Client: My starting design is an 85-residue minibinder against a glycosyl transferase family 1 domain-containing protein from Pseudomonadota.

Binder: SLQAEKDALQRSYRIFFMGQLAYLLSLERAWRAALREGGSPDSPEAREARRVLLPKLLASYGEVERGSAAYNRRLAEIERRMAAQ

Target: MLPNLVTGFQGEPADIRDLQLPERYWLAVGTREPRKNIPWFVAAWQAARQQSPDVPELVLIGAPEHLPSELRAVHGLHFLNDLSDSQLHGVYRQAQRLWQPSYAEGFGLPVIEALSVGTPVAVASGSALDEITPAGSPRFSPTDSAALSQLMVQLASAPPEDPAPLKAWAAGYAEDAYRQRFNELLEELK

Predicted structure:
């Protein structure tokens, strides 16, 4: 018997004003794992900020000690760690977009978490992220920094997205979707 | 606090479930690749894929059952303690 599975935040988001984040920011998660591709991503974001003042500041979830020392004091780059679940909920909900630049990824929990609170995403193509991300969400090559910087400039001035379809997509990665996929594969392999 | 324990448990379970879903997706990809390589569900490639993937799929279900049972026990314990405050 499969349990009732939950893929998003539970409960209310915390008031995050004491985190002193900028009014507009983009979000990315994971500073420890090289496969998250964060140093490469930050370089593209820096280039995009040089091209357009509309490119938001960047918040990274993770400890700065896991990144090269030259990235720990970059202008407009913020680090958060040791957040409660309700604080994390608030940080995701308030972000303008979650970026997932991983070039190899098992799943992509941050993508589903962002979508569950209505926050748009953009993901590196060519991995499992393609399967869990809505077709309308931007993709980028994890090896083409110039193209990524151009996408960032374009998205910096994009109008707000309707959160409802994003939340509906995330809900499809709950118990019903897992159970359906499991049963379908079982029938094919029997 | 009890609320902090509950938050940690629920996040731990979300991570566990996402790992299981990712594994299921990887099995689906391997099956689709075997179908593509062999050209039919009756090919030697498809037969080999069934032999390899079916036990893995069934074992993954056992992992989900155990993880869910553990989560439900821990959640019920936390909620009993919260009700006693």
């Amino acid at each position: 018997m499969l349990p009732n599975l939950v893929t998003g935040f539970q409960g209310e988001p915390a008031d995050i004003r004491d985190l002193q984040l900028p009014e507009r920011y983009w979000l990315a998660v994971g500073t420890r794992e090289p496969r998250k591709n964060i140093p490469w991503f930050v370089a593209a974001w820096q280039a995009a900020r040089q091209q357009s003042p509309d490119v938001p500041e960047l918040v990274l979830i993770g400890a700065p000690e896991h990144l090269p020392s030259e990235l720990r004091a970059v202008h407009g780059l913020h680090f958060l760690n040791d957040l409660s679940d309700s604080q994390l909920h608030g940080v995701y909900r308030q972000a303008q977009r979650l970026w997932q630049p991983s070039y190899a990824e098992g799943f992509g929990l941050p993508v589903i978490e962002a979508l569950s609170v209505g926050t748009p995403v953009a993901v590196a193509s060519g991995s499992a992220l393609d399967e869990i991300t809505p077709a309308g969400s931007p993709r980028f090559s994890p090896t083409d920094s110039a193209a990524l910087s151009q996408l960032m400039v374009q998205l910096a001035s994009a109008p707000p997205e309707d959160p409802a379809p994003l939340k509906a997509w995330a809900a499809g990665y709950a118990e019903d979707a897992y159970r359906q996929r499991f049963n379908e594969l079982l029938e094919e392999l029997k | 606090s009890l609320q902090a324990e509950k938050d940690a448990l629920q996040r731990s379970y979300r991570i566990f479930f996402m790992g299981q879903l990712a594994y299921l997706l990887s099995l689906e990809r391997a099956w689709r690749a075997a179908l593509r390589e062999g050209g039919s569900p009756d090919s030697p490639e498809a037969r080999e894929a069934r032999r390899v993937l079916l036990p893995k799929l069934l074992a993954s279900y056992g992992e989900v059952e155990r993880g869910s049972a553990a989560y439900n026990r821990r959640l019920a314990e936390i909620e009993r303690r919260m009700a006693a405050q």

How does it sit?

Consultant: It uses two helices. On the first, Arg14 forms salt bridges with the target's Asp85 and Glu113, while the binder's Phe17, Met18, Leu21, Ala22 and Leu24 cover a largely hydrophobic surface that includes target Phe107 and Tyr178. The second helix runs from target Leu189 toward Leu2 and Pro3. All structures and outcomes here are computed predictions, untested by experiment. Each mutant is made from, and compared with, the baseline, meaning the best design so far.

Client: How does S68A stack up against the baseline?

Consultant: Roughly level, by prediction. The binder's Ser68 lies against target Pro3. Alanine keeps that contact and adds Leu2, so the hydroxyl seems dispensable.

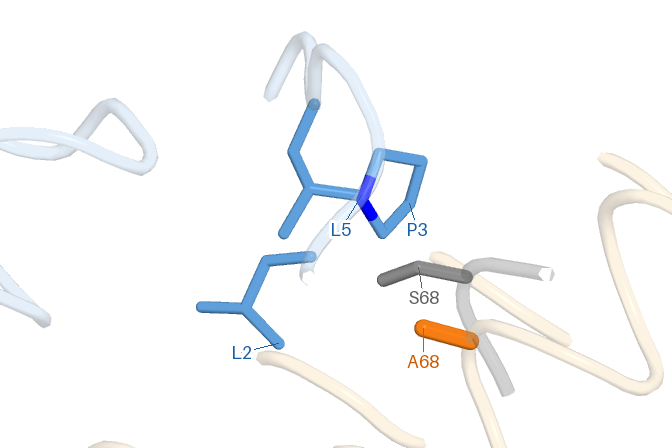
S68A beside target Leu2, Pro3 and Leu5, with the old side chain gray, the new one orange and target residues blue. Throughout, dashed lines are the polar contacts of just the one model drawn; some don't hold up in repeat predictions, and the text doesn't count them.

Client: Does M18E bring stronger binding?

Consultant: No, predicted binding matches the baseline. The methionine rests on target Thr7, Phe107, Leu109 and Ile112, whereas glutamate hydrogen-bonds to target Tyr173. The pose shifts, breaking the salt bridges of binder Arg11 and Arg14. New contacts, including binder Asp7 with target Lys167, may compensate.

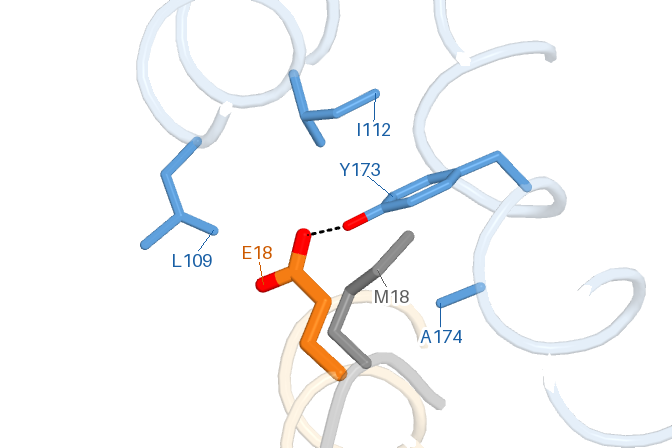
M18E with target Leu109, Ile112 and Tyr173, the old binder overlaid on the new pose.

Client: Is W31Y beneficial, detrimental or neutral?

Consultant: Neutral in the model. Late in the first helix, tyrosine covers target Leu185, Glu188 and Leu189 as tryptophan does, though hydrogen bonds to Glu188 from this position and binder Arg50 disappear.

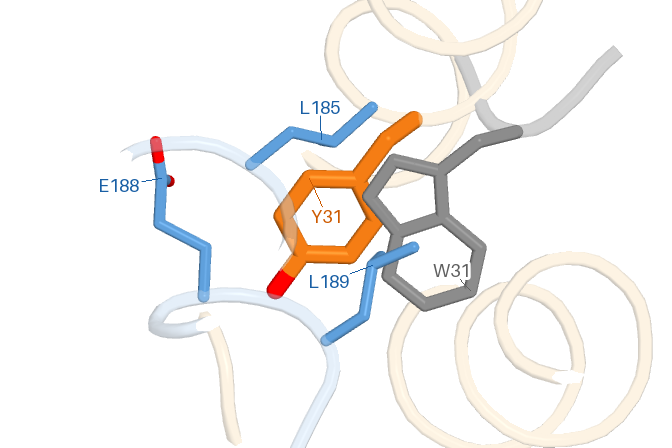
W31Y beside target Leu185, Glu188 and Leu189.

Client: Where does D7N stand?

Consultant: About even with the baseline, as computed. Early in the first helix, aspartate sits against target Asp85, while asparagine touches Ser84 instead. Removing a charge beside an acid brings no evident gain.

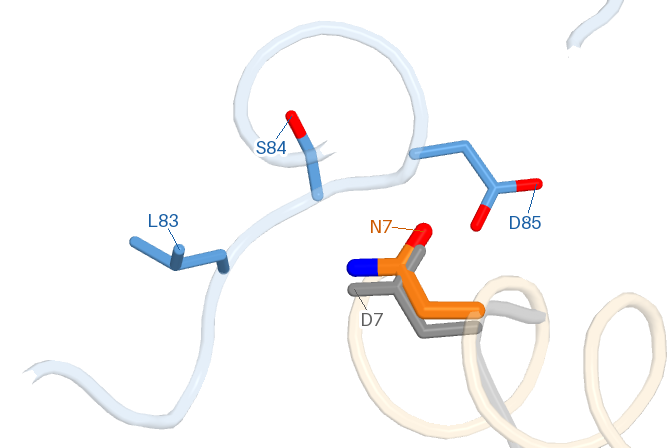
D7N with target Leu83, Ser84 and Asp85, the old binder overlaid on the new pose.

Client: Does W31I strengthen binding?

Consultant: No, expected binding is about the same. Isoleucine retains contact with target Leu185 and Leu189 but gives up Glu188. Together with the tyrosine mutant, this suggests hydrophobic cover is enough here. The starting design remains the baseline.

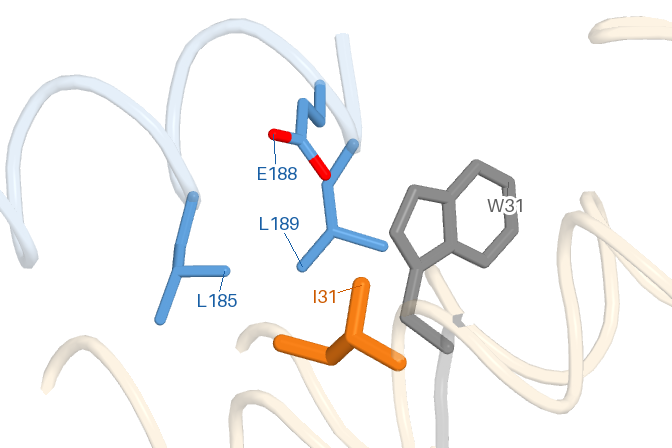
W31I beside target Leu185, Glu188 and Leu189.

Client: Which label fits V64Y?

Consultant: Beneficial, by prediction, and it becomes the baseline. On the second helix, valine touches target Leu2. Tyrosine instead lies against target Tyr178 and Arg179 and hydrogen-bonds to Glu175 and Arg179. The binder's Tyr13 and Phe17 also pick up Glu175, so the longer, polar-tipped side chain may help both helices engage that target helix.

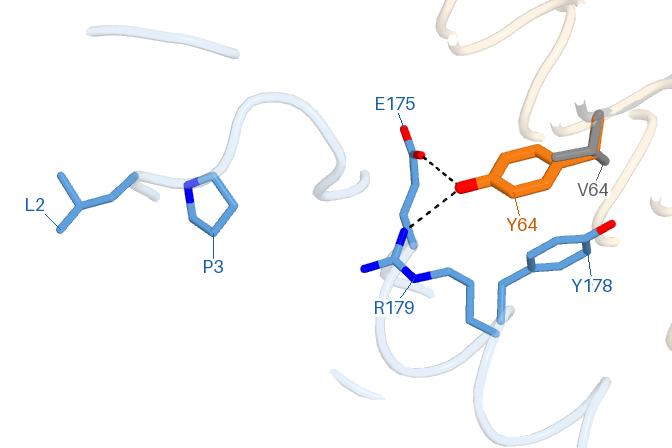
V64Y with target Leu2, Glu175, Tyr178 and Arg179.

Client: How does R14K compare with this baseline?

Consultant: The model puts them roughly level. Lysine preserves arginine's salt bridges to target Asp85 and Glu113, while trading contact with Phe9 for Val6 and Leu109. Either positive side chain appears to suit the acidic pair.

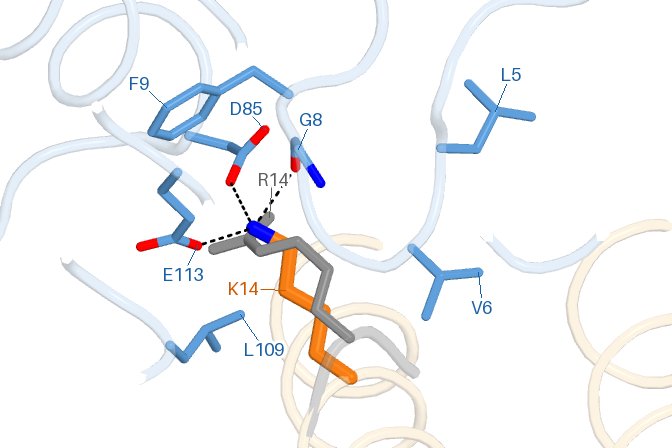
R14K among target Val6, Phe9, Asp85, Leu109 and Glu113.

Client: Does F17R make binding stronger?

Consultant: No, predicted binding weakens. The phenylalanine lies on target Ala174, Glu175 and Tyr178, but arginine turns to Leu5 and Val6. The binder's Tyr13 also loses its hydrogen bond to target Glu175. The ring probably helps seat the first helix on this patch.

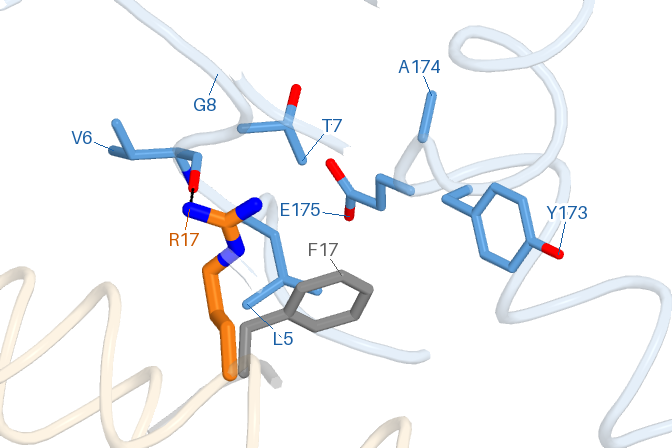
F17R with target Leu5, Val6, Ala174 and Glu175.

Client: How would you classify D7S?

Consultant: Neutral, as computed. Aspartate rests on target Asp85, whereas the shorter serine only grazes Ser84 and Asp85. The original contact seems to contribute little.

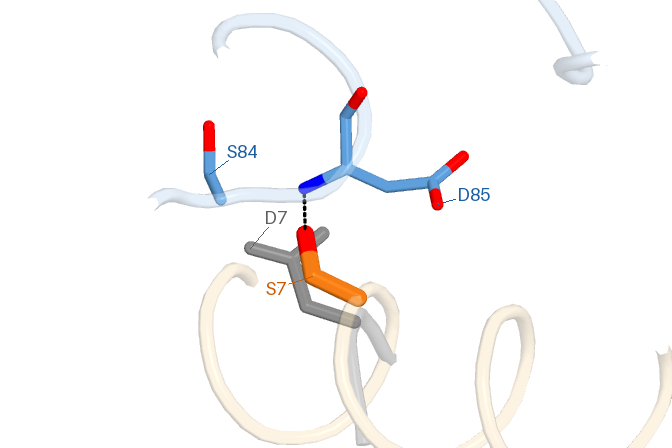
D7S beside target Ser84 and Asp85.

Client: How does S68A fare with V64Y in place?

Consultant: Level with the baseline, by prediction. Serine now just brushes target Glu175. Alanine contacts target Pro3, and binder Asn72 gains a hydrogen bond to the backbone of target Met1, without clear benefit.

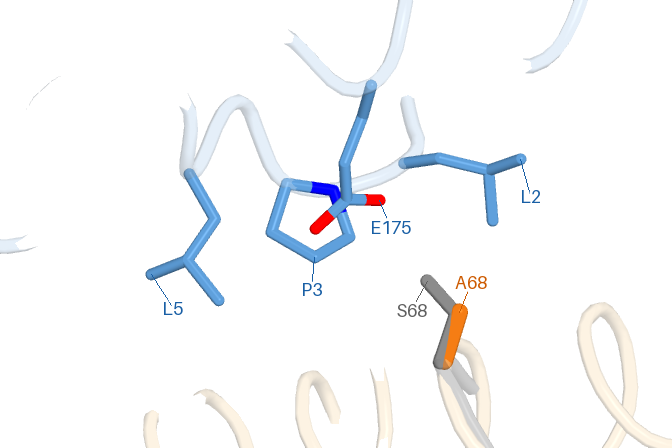
S68A with target Leu2, Pro3, Leu5 and Glu175.

Client: Does D7E bring stronger binding?

Consultant: Yes, stronger binding is predicted, and D7E joins V64Y in the baseline. Where aspartate leans on target Asp85, glutamate hydrogen-bonds to both the side chain and backbone of target Ser86. Its extra methylene plausibly supplies reach that aspartate, asparagine and serine lack.

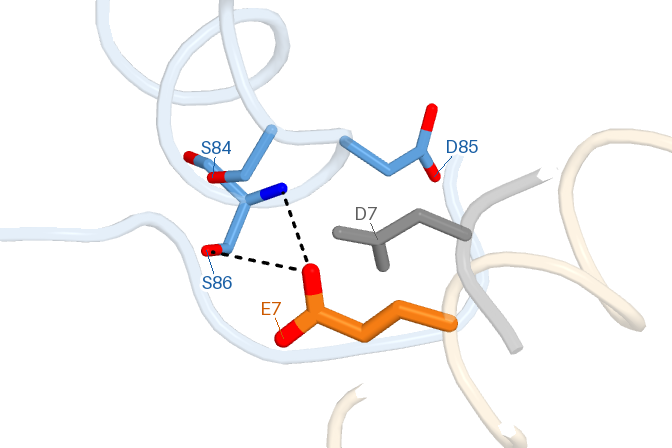
D7E beside target Ser84, Asp85 and Ser86.

Client: Is M18Y beneficial, detrimental or neutral?

Consultant: Strongly beneficial in the model, so it is carried forward too. Tyrosine keeps methionine's contacts with target Phe107, Leu109 and Ile112, adds Val6, and hydrogen-bonds to the backbone of Gly8. The ring likely fills this hydrophobic site while the hydroxyl finds a polar partner, a combination glutamate cannot offer.

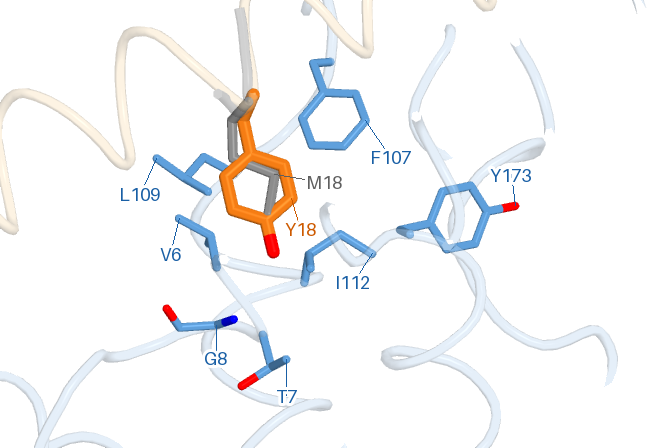
M18Y among target Val6, Gly8, Phe107, Leu109 and Ile112.

Client: How does L24F measure up against that baseline?

Consultant: About even, as modelled. Phenylalanine keeps leucine's contacts with target Tyr178, Arg181 and Phe182 and adds Leu185. Nearby, binder Gln20 and Leu25 lose touch with target Tyr178 and Arg181 respectively, perhaps offsetting the addition.

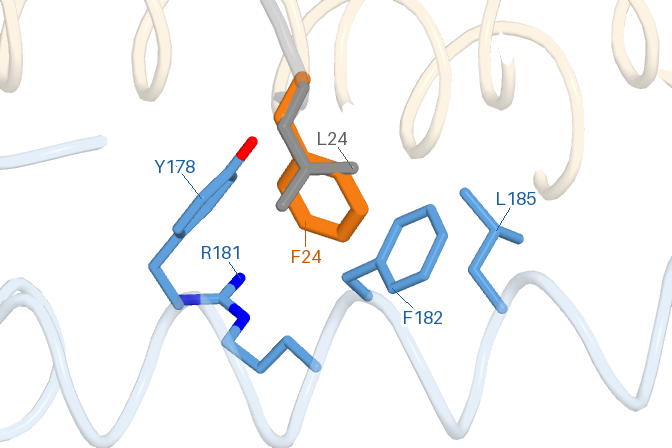
L24F with target Tyr178, Arg181, Phe182 and Leu185.

Client: Does R14A strengthen binding?

Consultant: No, predicted binding is far weaker. Arginine bridges target Asp85 and Glu113 and hydrogen-bonds to target Gln10, while alanine makes no lasting contact. The binder's Glu7 also loses its bonds to target Ser86. Since lysine is tolerated, a long, positively charged side chain seems to be what matters.

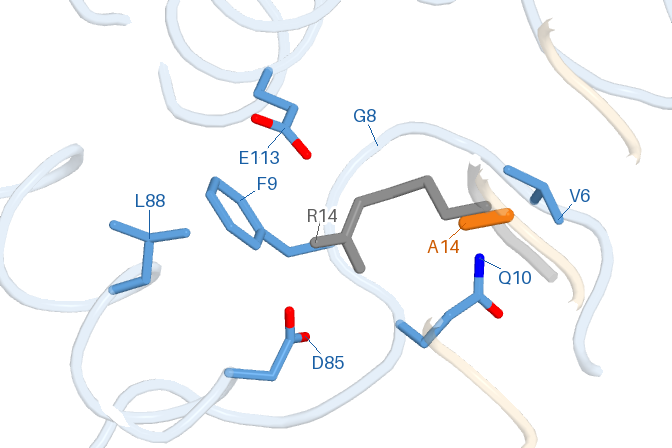
R14A with target Phe9, Gln10, Asp85 and Glu113.

Client: Which label does N72E get?

Consultant: Neutral, by prediction. On the second helix, asparagine touches target Pro3, whereas glutamate only skims Met1. This edge of the interface appears to matter little.

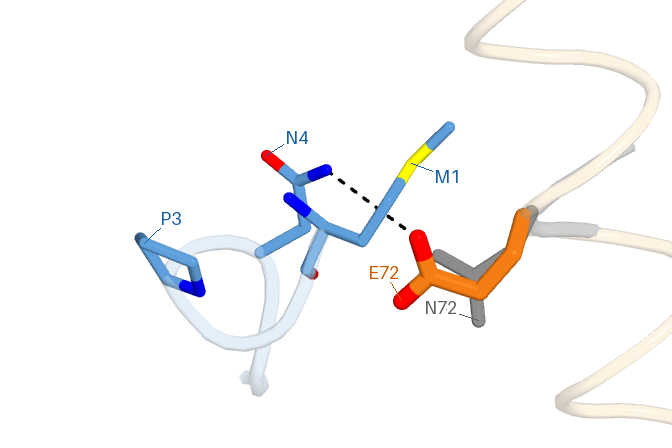
N72E near target Met1, Pro3 and Asn4.

Client: Where does A22I stand against the baseline?

Consultant: Far behind it in predicted binding. Both side chains contact target Phe107, so the local contacts don't explain the drop. Farther along the helix, binder Glu7 loses its hydrogen bonds to target Ser86. The bulkier, branched isoleucine may disturb how the helix sits.

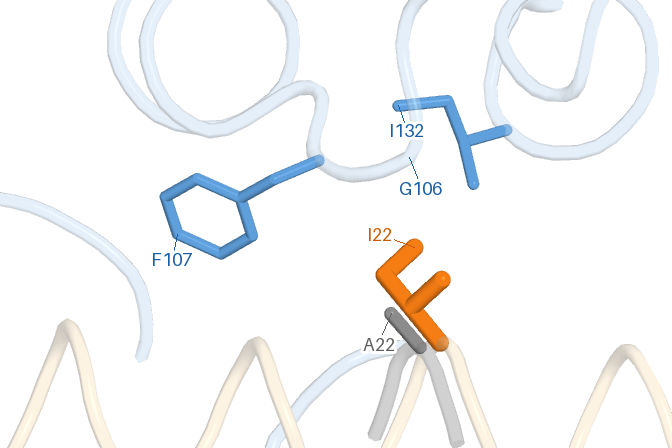
A22I beside target Gly106, Phe107 and Ile132.

Client: Does L21R make binding stronger?

Consultant: No, computed binding weakens sharply. Arginine keeps leucine's aromatic neighbours, target Phe107, Tyr173 and Tyr178, but brings a positive charge close to target Arg181. The binder's Tyr18 also loses its contacts with target Val6 and Gly8. Repulsion and the cost of burying a charge are likely causes.

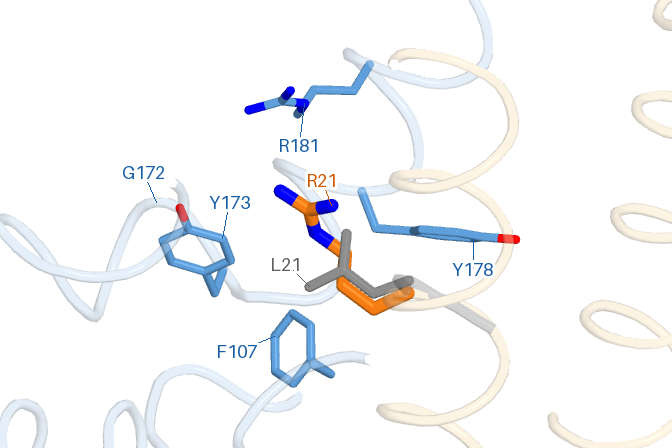
L21R among target Phe107, Tyr173, Tyr178 and Arg181.

Client: How would you classify E79R?

Consultant: Neutral in the model. Late in the second helix, glutamate has no stable target partner. Arginine reaches target Asn4 with a hydrogen bond, which may be too exposed to add much.

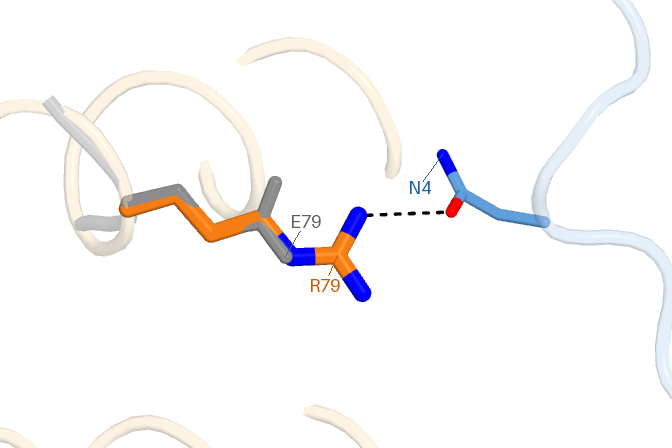
E79R near target Asn4.

Client: Which design is best overall?

Consultant: The one carrying D7E, M18Y and V64Y. Its predicted binding is far better than the starting design's, and its interface is modelled with confidence.

Sequence: SLQAEKEALQRSYRIFFYGQLAYLLSLERAWRAALREGGSPDSPEAREARRVLLPKLLASYGEYERGSAAYNRRLAEIERRMAAQ

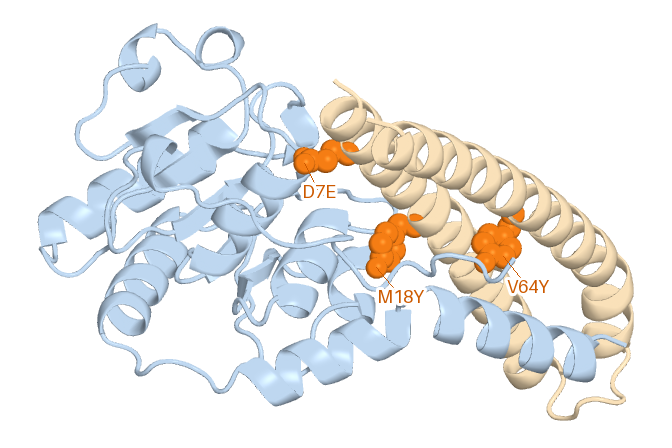
The whole final complex, with the target pale blue, the binder pale orange and side chains that differ from the start as orange spheres.

Client: What does this target want from a binder?

Consultant: The predictions favor a hydrophobic first-helix face with polar anchors. On the binder, that means arginine or lysine at 14 for target Asp85 and Glu113, and glutamate at 7 to reach target Ser86. They favor tyrosines that both pack and hydrogen-bond: one at 18, between target Phe107 and Gly8, and one at 64, on the second helix, against target Glu175, Tyr178 and Arg179.

They also favor keeping the binder's Phe17, Leu21 and small Ala22. Avoid arginine at 17 or 21, isoleucine's bulk at 22, and alanine at 14. Binder positions 24 and 31 accept the other hydrophobic side chains tried, while the mutations at 68, 72 and 79 make little predicted difference.